The target was a LAGLIDADG homing endonuclease from Coccomyxa viridis, or possibly one domain of it: MGRYQHKMDSEDIVDKLRYVAGFFDIAGDARIEKGTRLLVSIDRPLASRPNLMRIKEMFGGLVLPSTRGWCVWKVYDDDAIRFVRFIKPHTRIKRRQLEAAEGFSMPASDIRLRRAA

The starting binder was an antibody Fv: VH: DVQLQESGPSLVKPSQTLSLTCSVTGDSVTSNQWSWIRKFPGNRLEYMGYVFQGGSTVYNPSLKSRISITRDTSKNQYYLDLNSVTTEDTATYYCANYYGPYWGQGTLVTVSA VL: DIVLTQSPATLSVTPGNSVSLSCRASQSISNSLHWYQQKSHESPRLLIKYASRLLSGIPSRFSGSGSGTDFTLSINSVETEDFGMYFCQQEYNLYTTFGGGTKLEIK

Co-folded model of the target and the binder:
């Protein structure tokens, strides 16, 4: 029956969250950009780009080149808030940073997605 | 602009599988997270589940043995399958984007012999 | 699971008066609480995200407050178009849930 597949999918998601939390603990950042937008990012060498693409599959956002030989995954606003909520229970090193980010509230007029300046 | 529309049967017999389609326009089904929600008689809402951009799913634990959410990227659609229905599954079924501003119009499905 | 308890179940009000609707969570959900309105024969309409962020196009007579476990939706000077069901929704963890709803009806 499809019941086992559904159960395995739910457990698979939790394992994926733990995987992402490991990357965030090592190389992640969550901050308020220009006082108006929550930004979550993870900076990695180009060899790790496939790992960042996997994170994008779960949380949206963009994978972009950064400095030479490096790439970054970035997500803003609703996607960033969801990242913080879902990842925080699985973090060990940067949990307090995520707790601080969790408390951020954007003005209602800024609900639209805004690009980083 | 994003638009969602549910389609499928309005009547399903007990013990059968309820199958619904959500057609998405204005966005790609692989570019966002998509949900199924239902409203029972008596105005109670239940979040049934959702699918991530990569195809992984999260299901309401009360439905976990019976629910499946899948996608067809070529048709830009996602689907609800609810197995072994009973009259208690009679509800209006909605598709929606995960973050909530975009909802379909809803489709009433009656489970009756 | 996170249970959201909405009160009162029904609230009768004369248009022009103000009301407050309560949503209480069984555990702290920080500000991960959203408010929906649903009128008869319509789909749910998102009013407020993250406890207090009013969506674009929603009248300013709507406001939300609260954090942790206690949340309030306030409607200042209720208009006839405001009658219907109001639901809170939490998005704190993987298993998002709705409250039982408050029916706002004319007195």
């Amino acid at each position: 029956m499809g019941r086992y597949q559904h159960k395995m999918d739910s457990e698979d998601i939790v394992d994926k969250l733990r995987y992402v939390a490991g990357f965030f603990d090592i190389a992640g950042d969550a901050r308020i950009e220009k006082g108006t937008r929550l930004l979550v990012s993870i900076d990695r060498p180009l060899a790790s780009r496939p790992n960042l693409m996997r994170i994008k599959e779960m949380f949206g956002g963009l994978v972009l080149p950064s400095t030479r030989g490096w790439c970054v995954w970035k997500v803003y606003d609703d996607d960033a808030i969801r990242f913080v909520r879902f990842i925080k229970p699985h973090t060990r090193i940067k949990r307090r940073q995520l707790e601080a980010a969790e408390g951020f509230s954007m003005p209602a007029s800024d609900i639209r997605l805004r690009r980083a300046a | 602009d994003v638009q969602l529309q549910e389609s499928g049967p309005s009547l399903v017999k007990p013990s059968q599988t309820l199958s619904l389609t959500c057609s998405v326009t204005g966005d790609s089904v692989t570019s966002n997270q998509w949900s199924w929600i239902r409203k029972f008689p008596g105005n109670r809402l239940e979040y049934m589940g959702y699918v991530f951009q990569g195809g992984s799913t999260v299901y309401n634990p009360s439905l976990k043995s019976r629910i499946s959410i899948t996608r067809d990227t070529s048709k830009n659609q996602y689907y609800l399958d609810l197995n072994s229905v009973t009259t208690e599954d009679t509800a209006t079924y909605y598709c929606a984007n995960y973050y909530g501003p975009y909802w379909g119009q809803g489709t009433l499905v009656t489970v009756s012999a | 699971d996170i249970v959201l308890t909405q009160s009162p179940a029904t609230l009768s009000v004369t248009p022009g008066n103000s009301v407050s609707l309560s949503c209480r969570a069984s555990q702290s959900i920080s500000n991960s609480l959203h408010w929906y309105q649903q009128k008869s024969h319509e789909s749910p309409r998102l009013l407020i995200k993250y406890a207090s962020r009013l969506l674009s196009g929603i009248p300013s007579r709507f406001s939300g407050s609260g954090s942790g476990t206690d949340f309030t939706l306030s409607i200042n000077s209720v208009e006839t178009e405001d009658f219907g069901m109001y639901f809170c929704q939490q998005e704190y963890n993987l298993y998002t849930t709705f409250g039982g709803g408050t029916k706002l009806e004319i007195k």

The site was largely helical. The target's Ile13, Leu17, Met58 and Phe86 formed a hydrophobic patch that met CDR-H2 and CDR-L3, while its charged Asp78, Asp79, Arg82 and Arg85 mainly faced CDR-H3 and the light chain. All structures and outcomes here were computed rather than measured, and real binding may differ.

Numbering runs sequentially along each chain, not by an antibody scheme, and binder residues are marked heavy or light. Each mutant was built on, and compared with, the best design so far, called the baseline.

## Heavy Y98G

Grafting heavy Y98G onto the starting design loosened its predicted grip on the target. Heavy Tyr98, in CDR-H3, had rested against the target's Arg82, whereas glycine offered only a backbone hydrogen bond. The pose shifted, and Arg82 gained a salt bridge to light Glu91 but lost its hydrogen bond to heavy Tyr99. The new polar contacts apparently could not replace the ring, and tyrosine stayed.

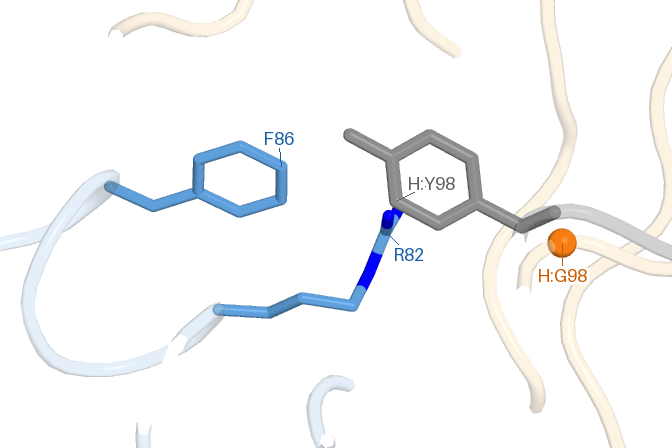
Heavy Y98G, with the old side chain in gray, the new residue in orange and the target's Arg82 and Phe86 in blue. In every panel, a dashed line is a polar contact in that particular model; the text counts only contacts that most of the models share.

## Light S30K

With light S30K, in CDR-L1, the binder was predicted to hold the target less firmly. Lysine lay against the target's Glu102, as serine had, without forming a salt bridge. Hydrogen bonds from light Tyr50 and Tyr92 to the target's Asp78 and Lys88 disappeared, suggesting that the longer side chain disturbed the light chain's fit. Serine was kept.

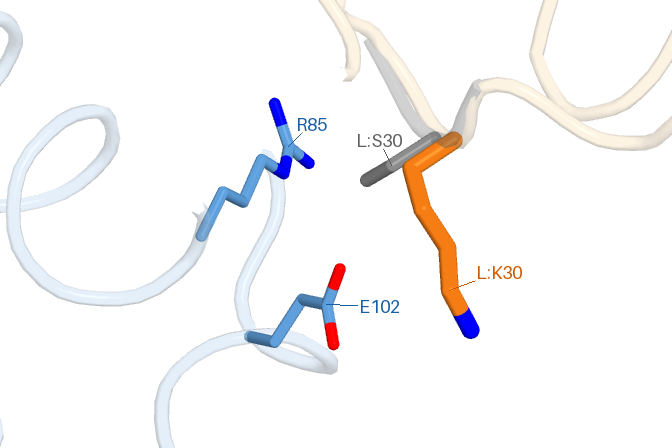
Light S30K beside the target's Arg85 and Glu102, with the old binder laid onto the new pose.

## Heavy S56K

The computed outcome for heavy S56K, against the baseline, was a large loss. This CDR-H2 serine had hydrogen-bonded to the target's Lys16, and the mutant could not be placed reliably. Bringing one lysine up to another may have caused repulsion. The mutation was dropped.

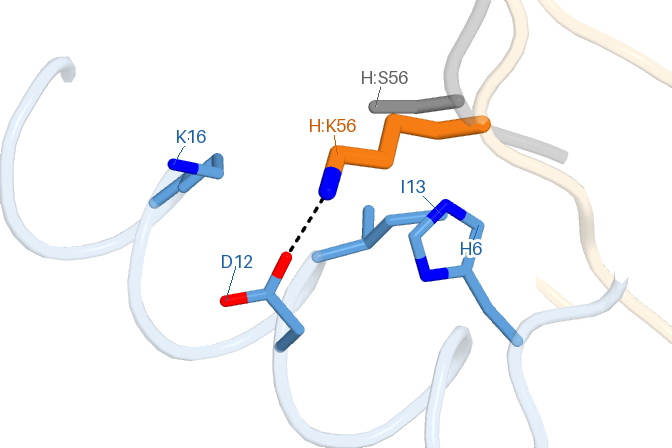
Heavy S56K with the target's His6, Asp12, Ile13 and Lys16.

## Light L94K

Modelling light L94K suggested much poorer binding. Light Leu94, in CDR-L3, had nestled among the target's Ile13, Leu17 and Phe86, and with lysine no dependable complex emerged. Burying a charge among hydrophobic side chains is costly, and lysine probably also lacked the shape to fit there. Leucine remained.

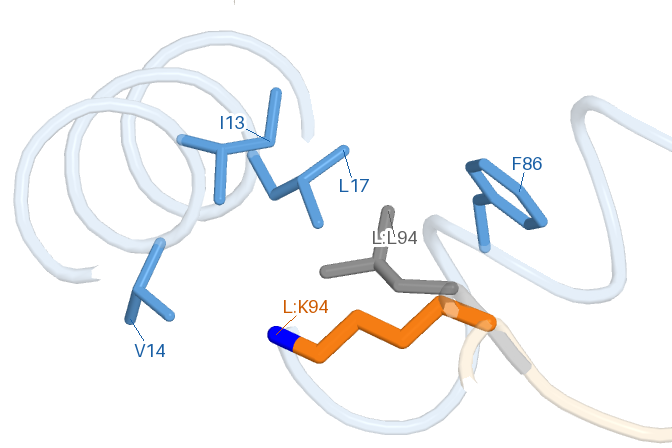
Light L94K with the target's Ile13, Val14, Leu17 and Phe86.

## Light K49T

For light K49T, the predicted verdict was a large loss. Although a framework residue, light Lys49 had formed a salt bridge with the target's Asp78. Threonine has neither the charge nor the reach for that, which may be why the binder's position became uncertain. The baseline kept its lysine.

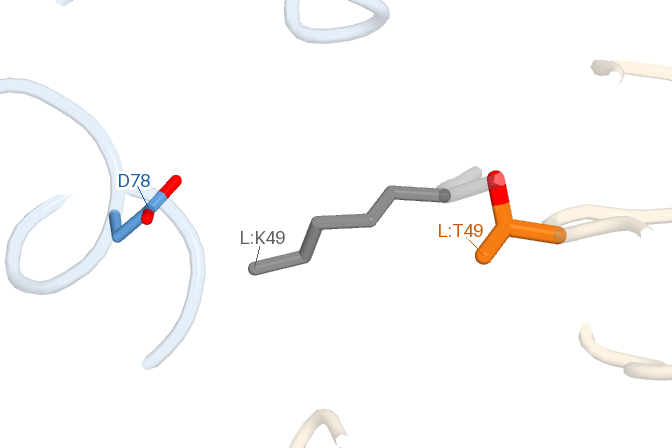
Light K49T and the target's Asp78.

## Heavy F52M

Putting heavy F52M into the baseline improved its modelled grip. In CDR-H2, phenylalanine had touched the target's Ile13, Met58, Arg82 and Phe86, of which methionine kept Ile13 and Met58. As the pose adjusted, heavy Val58 left Ile13, but light Arg53 reached the target's Pro107 and Ser105 backbone, and light Tyr92 settled against its Glu102. The flexible, still hydrophobic methionine may have let the light chain seat better. This mutant became the baseline.

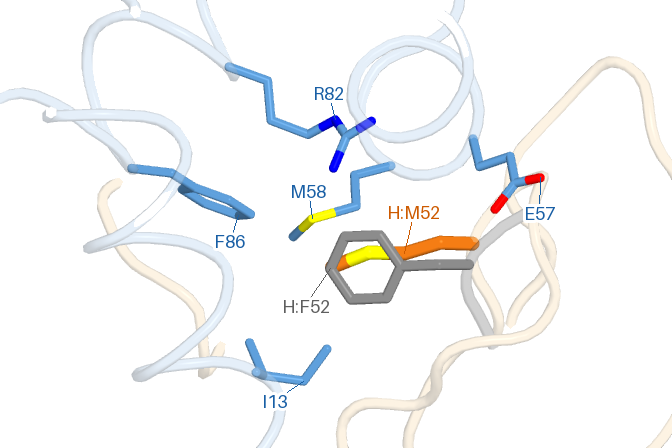
Heavy F52M among the target's Ile13, Glu57, Met58, Arg82 and Phe86.

## Light Y95F

With light Y95F, the binder held the target less firmly in the prediction. This CDR-L3 tyrosine had hydrogen-bonded to the target's Ser10, while phenylalanine, lacking the hydroxyl, found no lasting contact. The binder moved and also lost hydrogen bonds to the target's Lys16, Arg82 and Ser105. The hydroxyl seemed to help steady this pose, and tyrosine was retained.

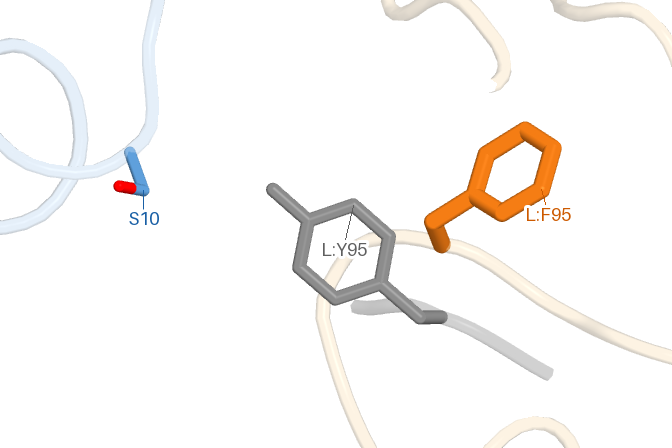
Light Y95F and the target's Ser10.

## Light S30D

Relative to the baseline, light S30D came out as a large loss in predicted binding. Serine had only grazed the target's Arg85, Glu102 and Gly103. Aspartate put a negative charge close to Glu102, the pose shifted, and light Tyr92 lost its hold on that glutamate. Repulsion probably contributed, though lysine's earlier result suggested that size mattered too. The mutation was discarded.

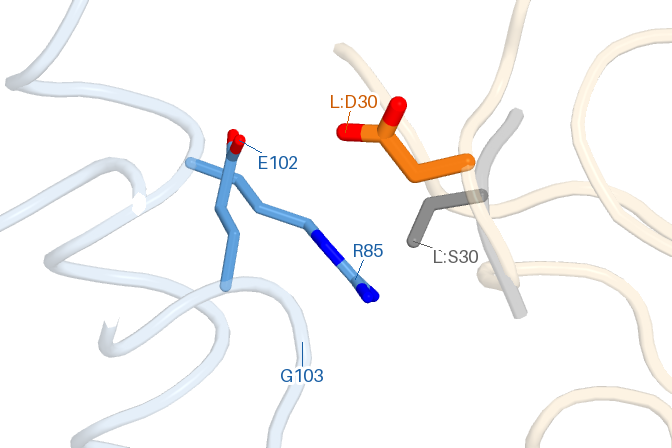
Light S30D with the target's Arg85, Glu102 and Gly103.

## Light S30K with heavy Met52

Evaluating light S30K again, now alongside heavy Met52, pointed to far poorer predicted binding. Where serine had skimmed the target around Glu102, lysine left the complex without a trustworthy arrangement. Since both charges had fared badly, the simplest reading was that this position suited a small, neutral residue. Serine stayed.

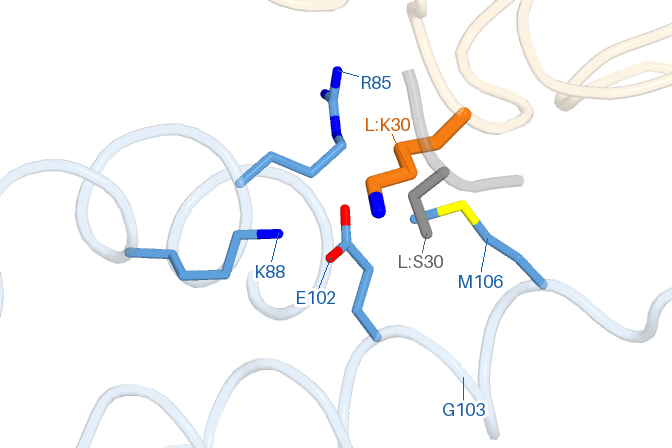
Light S30K with the target's Arg85, Lys88, Glu102, Gly103 and Met106.

## Heavy Y50L

The computed verdict on heavy Y50L was a large loss. Heavy Tyr50, in CDR-H2, had only brushed the target's Phe86, yet the leucine mutant had no convincing placement. So slight a contact did not explain the result, although the ring may have supported the neighbouring binder loops. The baseline was unchanged.

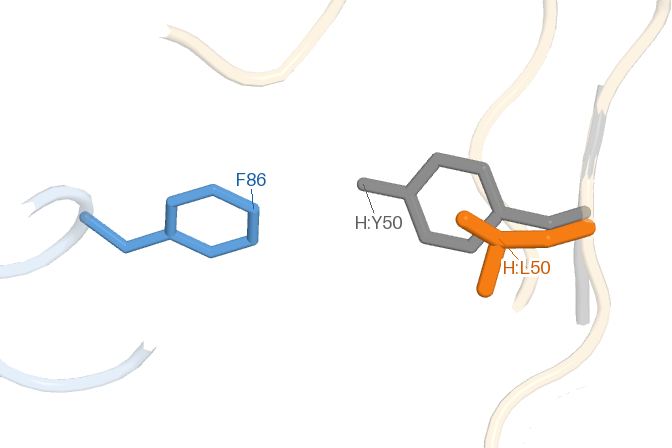
Heavy Y50L near the target's Phe86, with the mutant laid onto the earlier design's pose.

## Light L94F

Introducing light L94F greatly loosened the baseline's expected grip. Leucine had fitted against the target's Ile13, Leu17 and Phe86, but with phenylalanine the docking became unreliable. Hydrophobicity alone was evidently not enough, and the rigid ring, like lysine before it, probably matched the space poorly. Leucine was kept.

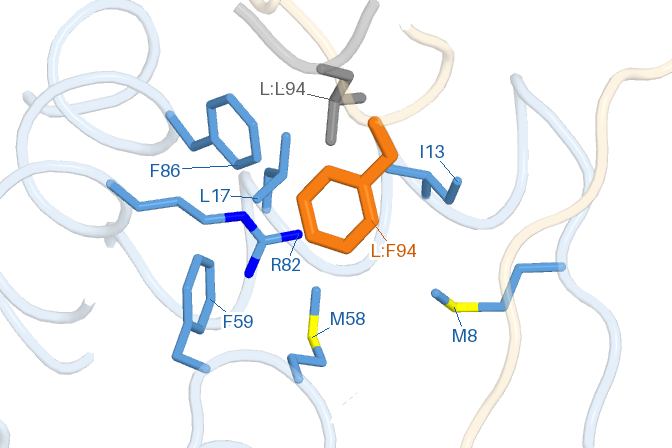
Light L94F amid target residues including Ile13, Leu17, Met58 and Phe86.

## Heavy Q53F

With heavy Q53F, the binder was predicted to hold the target more firmly. This CDR-H2 glutamine had hovered at the edge of the target's Lys56, Glu57, Phe59 and Gly60, whereas phenylalanine lay against Phe59 and Gly60. A flat ring plausibly covered this helix end better than a polar amide.

In the shifted pose, heavy Ser56 and Thr70 met the target's Met8 and Gln5, and light Asn31 hydrogen-bonded to its Ser105. Some contact with the target's Arg82 was given up, as was the hydrogen bond to its Lys16. The mutation joined heavy F52M in the baseline.

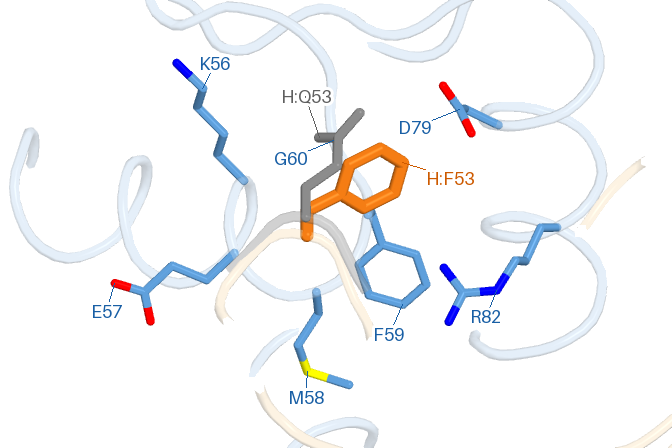
Heavy Q53F with the target's Lys56 through Gly60, Asp79 and Arg82.

## Heavy S56N

Against the new baseline, the predicted outcome for heavy S56N was a wash. Asparagine leaned on the target's Met8 just as serine had. Heavy Phe53 added a backbone hydrogen bond to the target's Glu57, and light Leu94 touched its Leu17, without clear benefit. A modest, uncharged side chain seemed tolerable here, but the mutation was not carried forward.

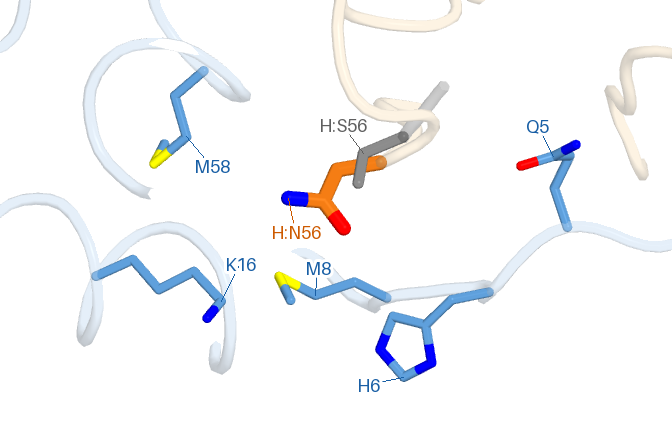
Heavy S56N with the target's Gln5, His6, Met8, Lys16 and Met58.

## Light N93Y

Modelling light N93Y suggested better binding. In CDR-L3, asparagine had scarcely reached the target's Phe86, while tyrosine pressed against Leu17 and Phe86 and hydrogen-bonded to His90. A ring with a polar tip appeared well matched to this rim of the hydrophobic patch. Heavy Phe53 also gained a backbone hydrogen bond to the target's Glu57, although light Asn31 and Tyr95 lost their bonds to its Ser105 and Ser10. This mutant became the baseline.

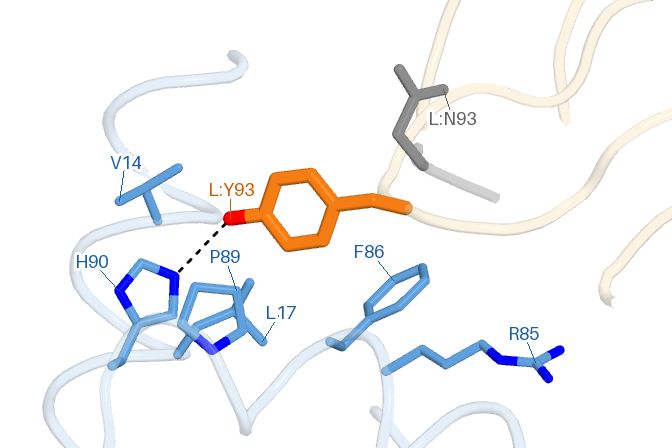
Light N93Y with the target's Val14, Leu17, Arg85, Phe86, Pro89 and His90.

## Heavy Y98K

For heavy Y98K, the modelled verdict was a large loss. Tyrosine had lain against the target's Arg82, but lysine made no consistent contact. The pose changed, and heavy Gln33, Met52 and Tyr99 lost contacts with the target's Arg82, Met58 and Asp78, respectively. As with glycine, removing the ring was the likely problem, perhaps compounded by a positive charge near arginine. Tyrosine remained.

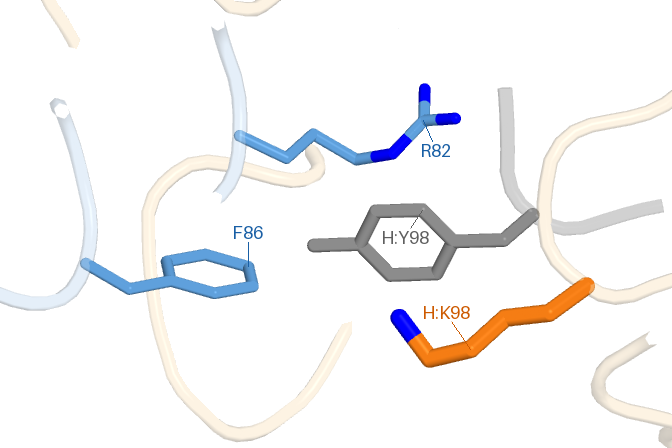
Heavy Y98K with the target's Arg82 and Phe86.

## Heavy T57M

Grafting heavy T57M onto the baseline left its predicted grip about the same. This CDR-H2 position kept its backbone hydrogen bond with the target's His6, added another with Met8 and rested against Lys7. As the pose shifted, heavy Tyr59 and Ile67 also engaged that N-terminal stretch, but light Leu94 left the target's Phe86. Gains on a possibly mobile tail may merely have offset that loss, and threonine was kept.

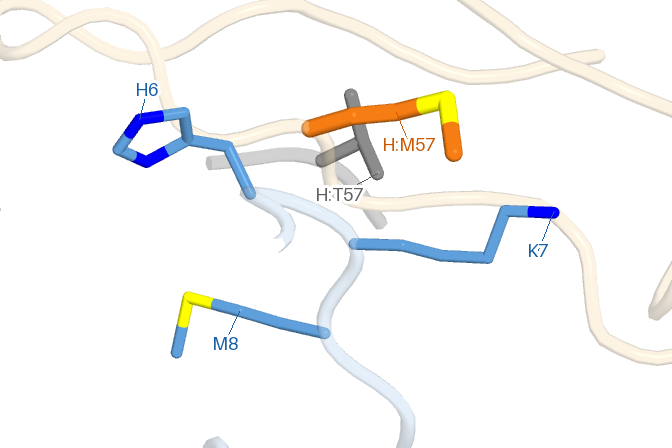
Heavy T57M alongside the target's His6, Lys7 and Met8.

## Light L94F with heavy Phe53 and light Tyr93

With light L94F on this later baseline, the binder was expected to hold the target far less firmly. Phenylalanine touched the target's Ile13 and Phe86, as leucine had, but the binder moved. Heavy Ser68 lost its hydrogen bond to the target's Gln5, heavy Asp81 its salt bridge to Arg3, and light Arg53 its contact with Pro107. The bulkier ring may have levered distant parts of the interface apart. The mutation was dropped.

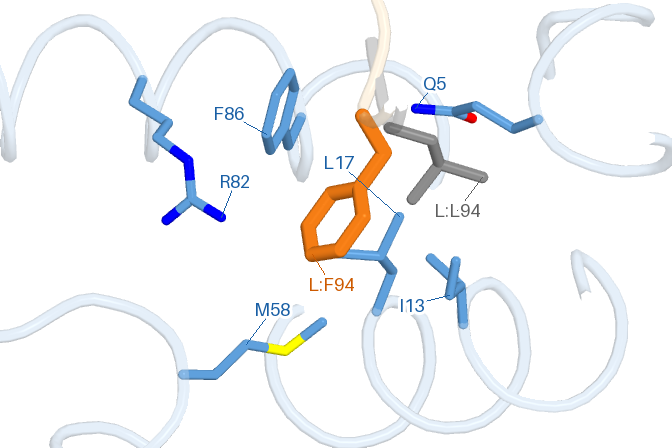
Light L94F with target residues including Ile13, Leu17 and Phe86, the old binder laid onto the new pose.

## The final design

The best design carried heavy F52M, heavy Q53F and light N93Y: VH: DVQLQESGPSLVKPSQTLSLTCSVTGDSVTSNQWSWIRKFPGNRLEYMGYVMFGGSTVYNPSLKSRISITRDTSKNQYYLDLNSVTTEDTATYYCANYYGPYWGQGTLVTVSA VL: DIVLTQSPATLSVTPGNSVSLSCRASQSISNSLHWYQQKSHESPRLLIKYASRLLSGIPSRFSGSGSGTDFTLSINSVETEDFGMYFCQQEYYLYTTFGGGTKLEIK

It was predicted to bind far better than the start, and its interface was modelled with confidence.

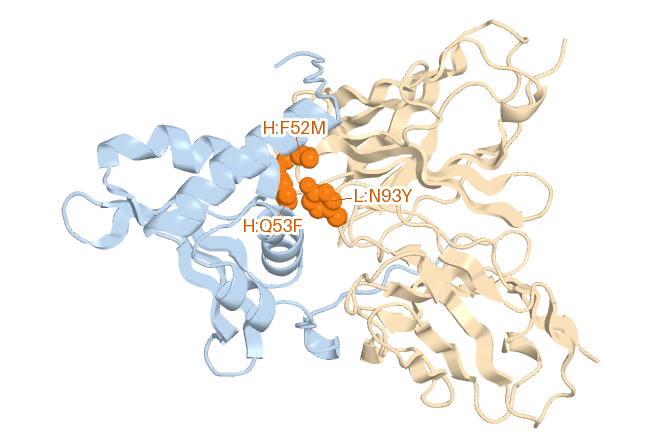
The whole final complex, with the target in pale blue, the binder in pale orange and the side chains that differ from the start as orange spheres.

## What this target wanted

Around the target's hydrophobic patch, the predictions favored carefully sized side chains: flexible heavy Met52 against Met58, and light Leu94, rather than lysine or phenylalanine, against Ile13 and Phe86. Added rings paid off at the margins, with heavy Phe53 on the target's Phe59 and Gly60, and light Tyr93 reaching its Leu17, Phe86 and His90.

On the charged face, they favored aromatic heavy Tyr98 against the target's Arg82 and positive light Lys49 opposite its Asp78. They also preferred keeping heavy Tyr50 and light Tyr95, despite their sparse contacts. Heavy Tyr99, light Tyr50, Arg53 and Tyr92, and the heavy framework along the target's N-terminus supplied much of the remaining interface, but were not tested by mutation.

The predictions argued against either charge in place of light Ser30, and against lysine in place of heavy Ser56, where a small, neutral polar residue sufficed. Extra contacts alone were not enough: the favored design extended its packing at the rim while leaving light Leu94 and the partners of the target's Asp78 and Arg82 largely in place.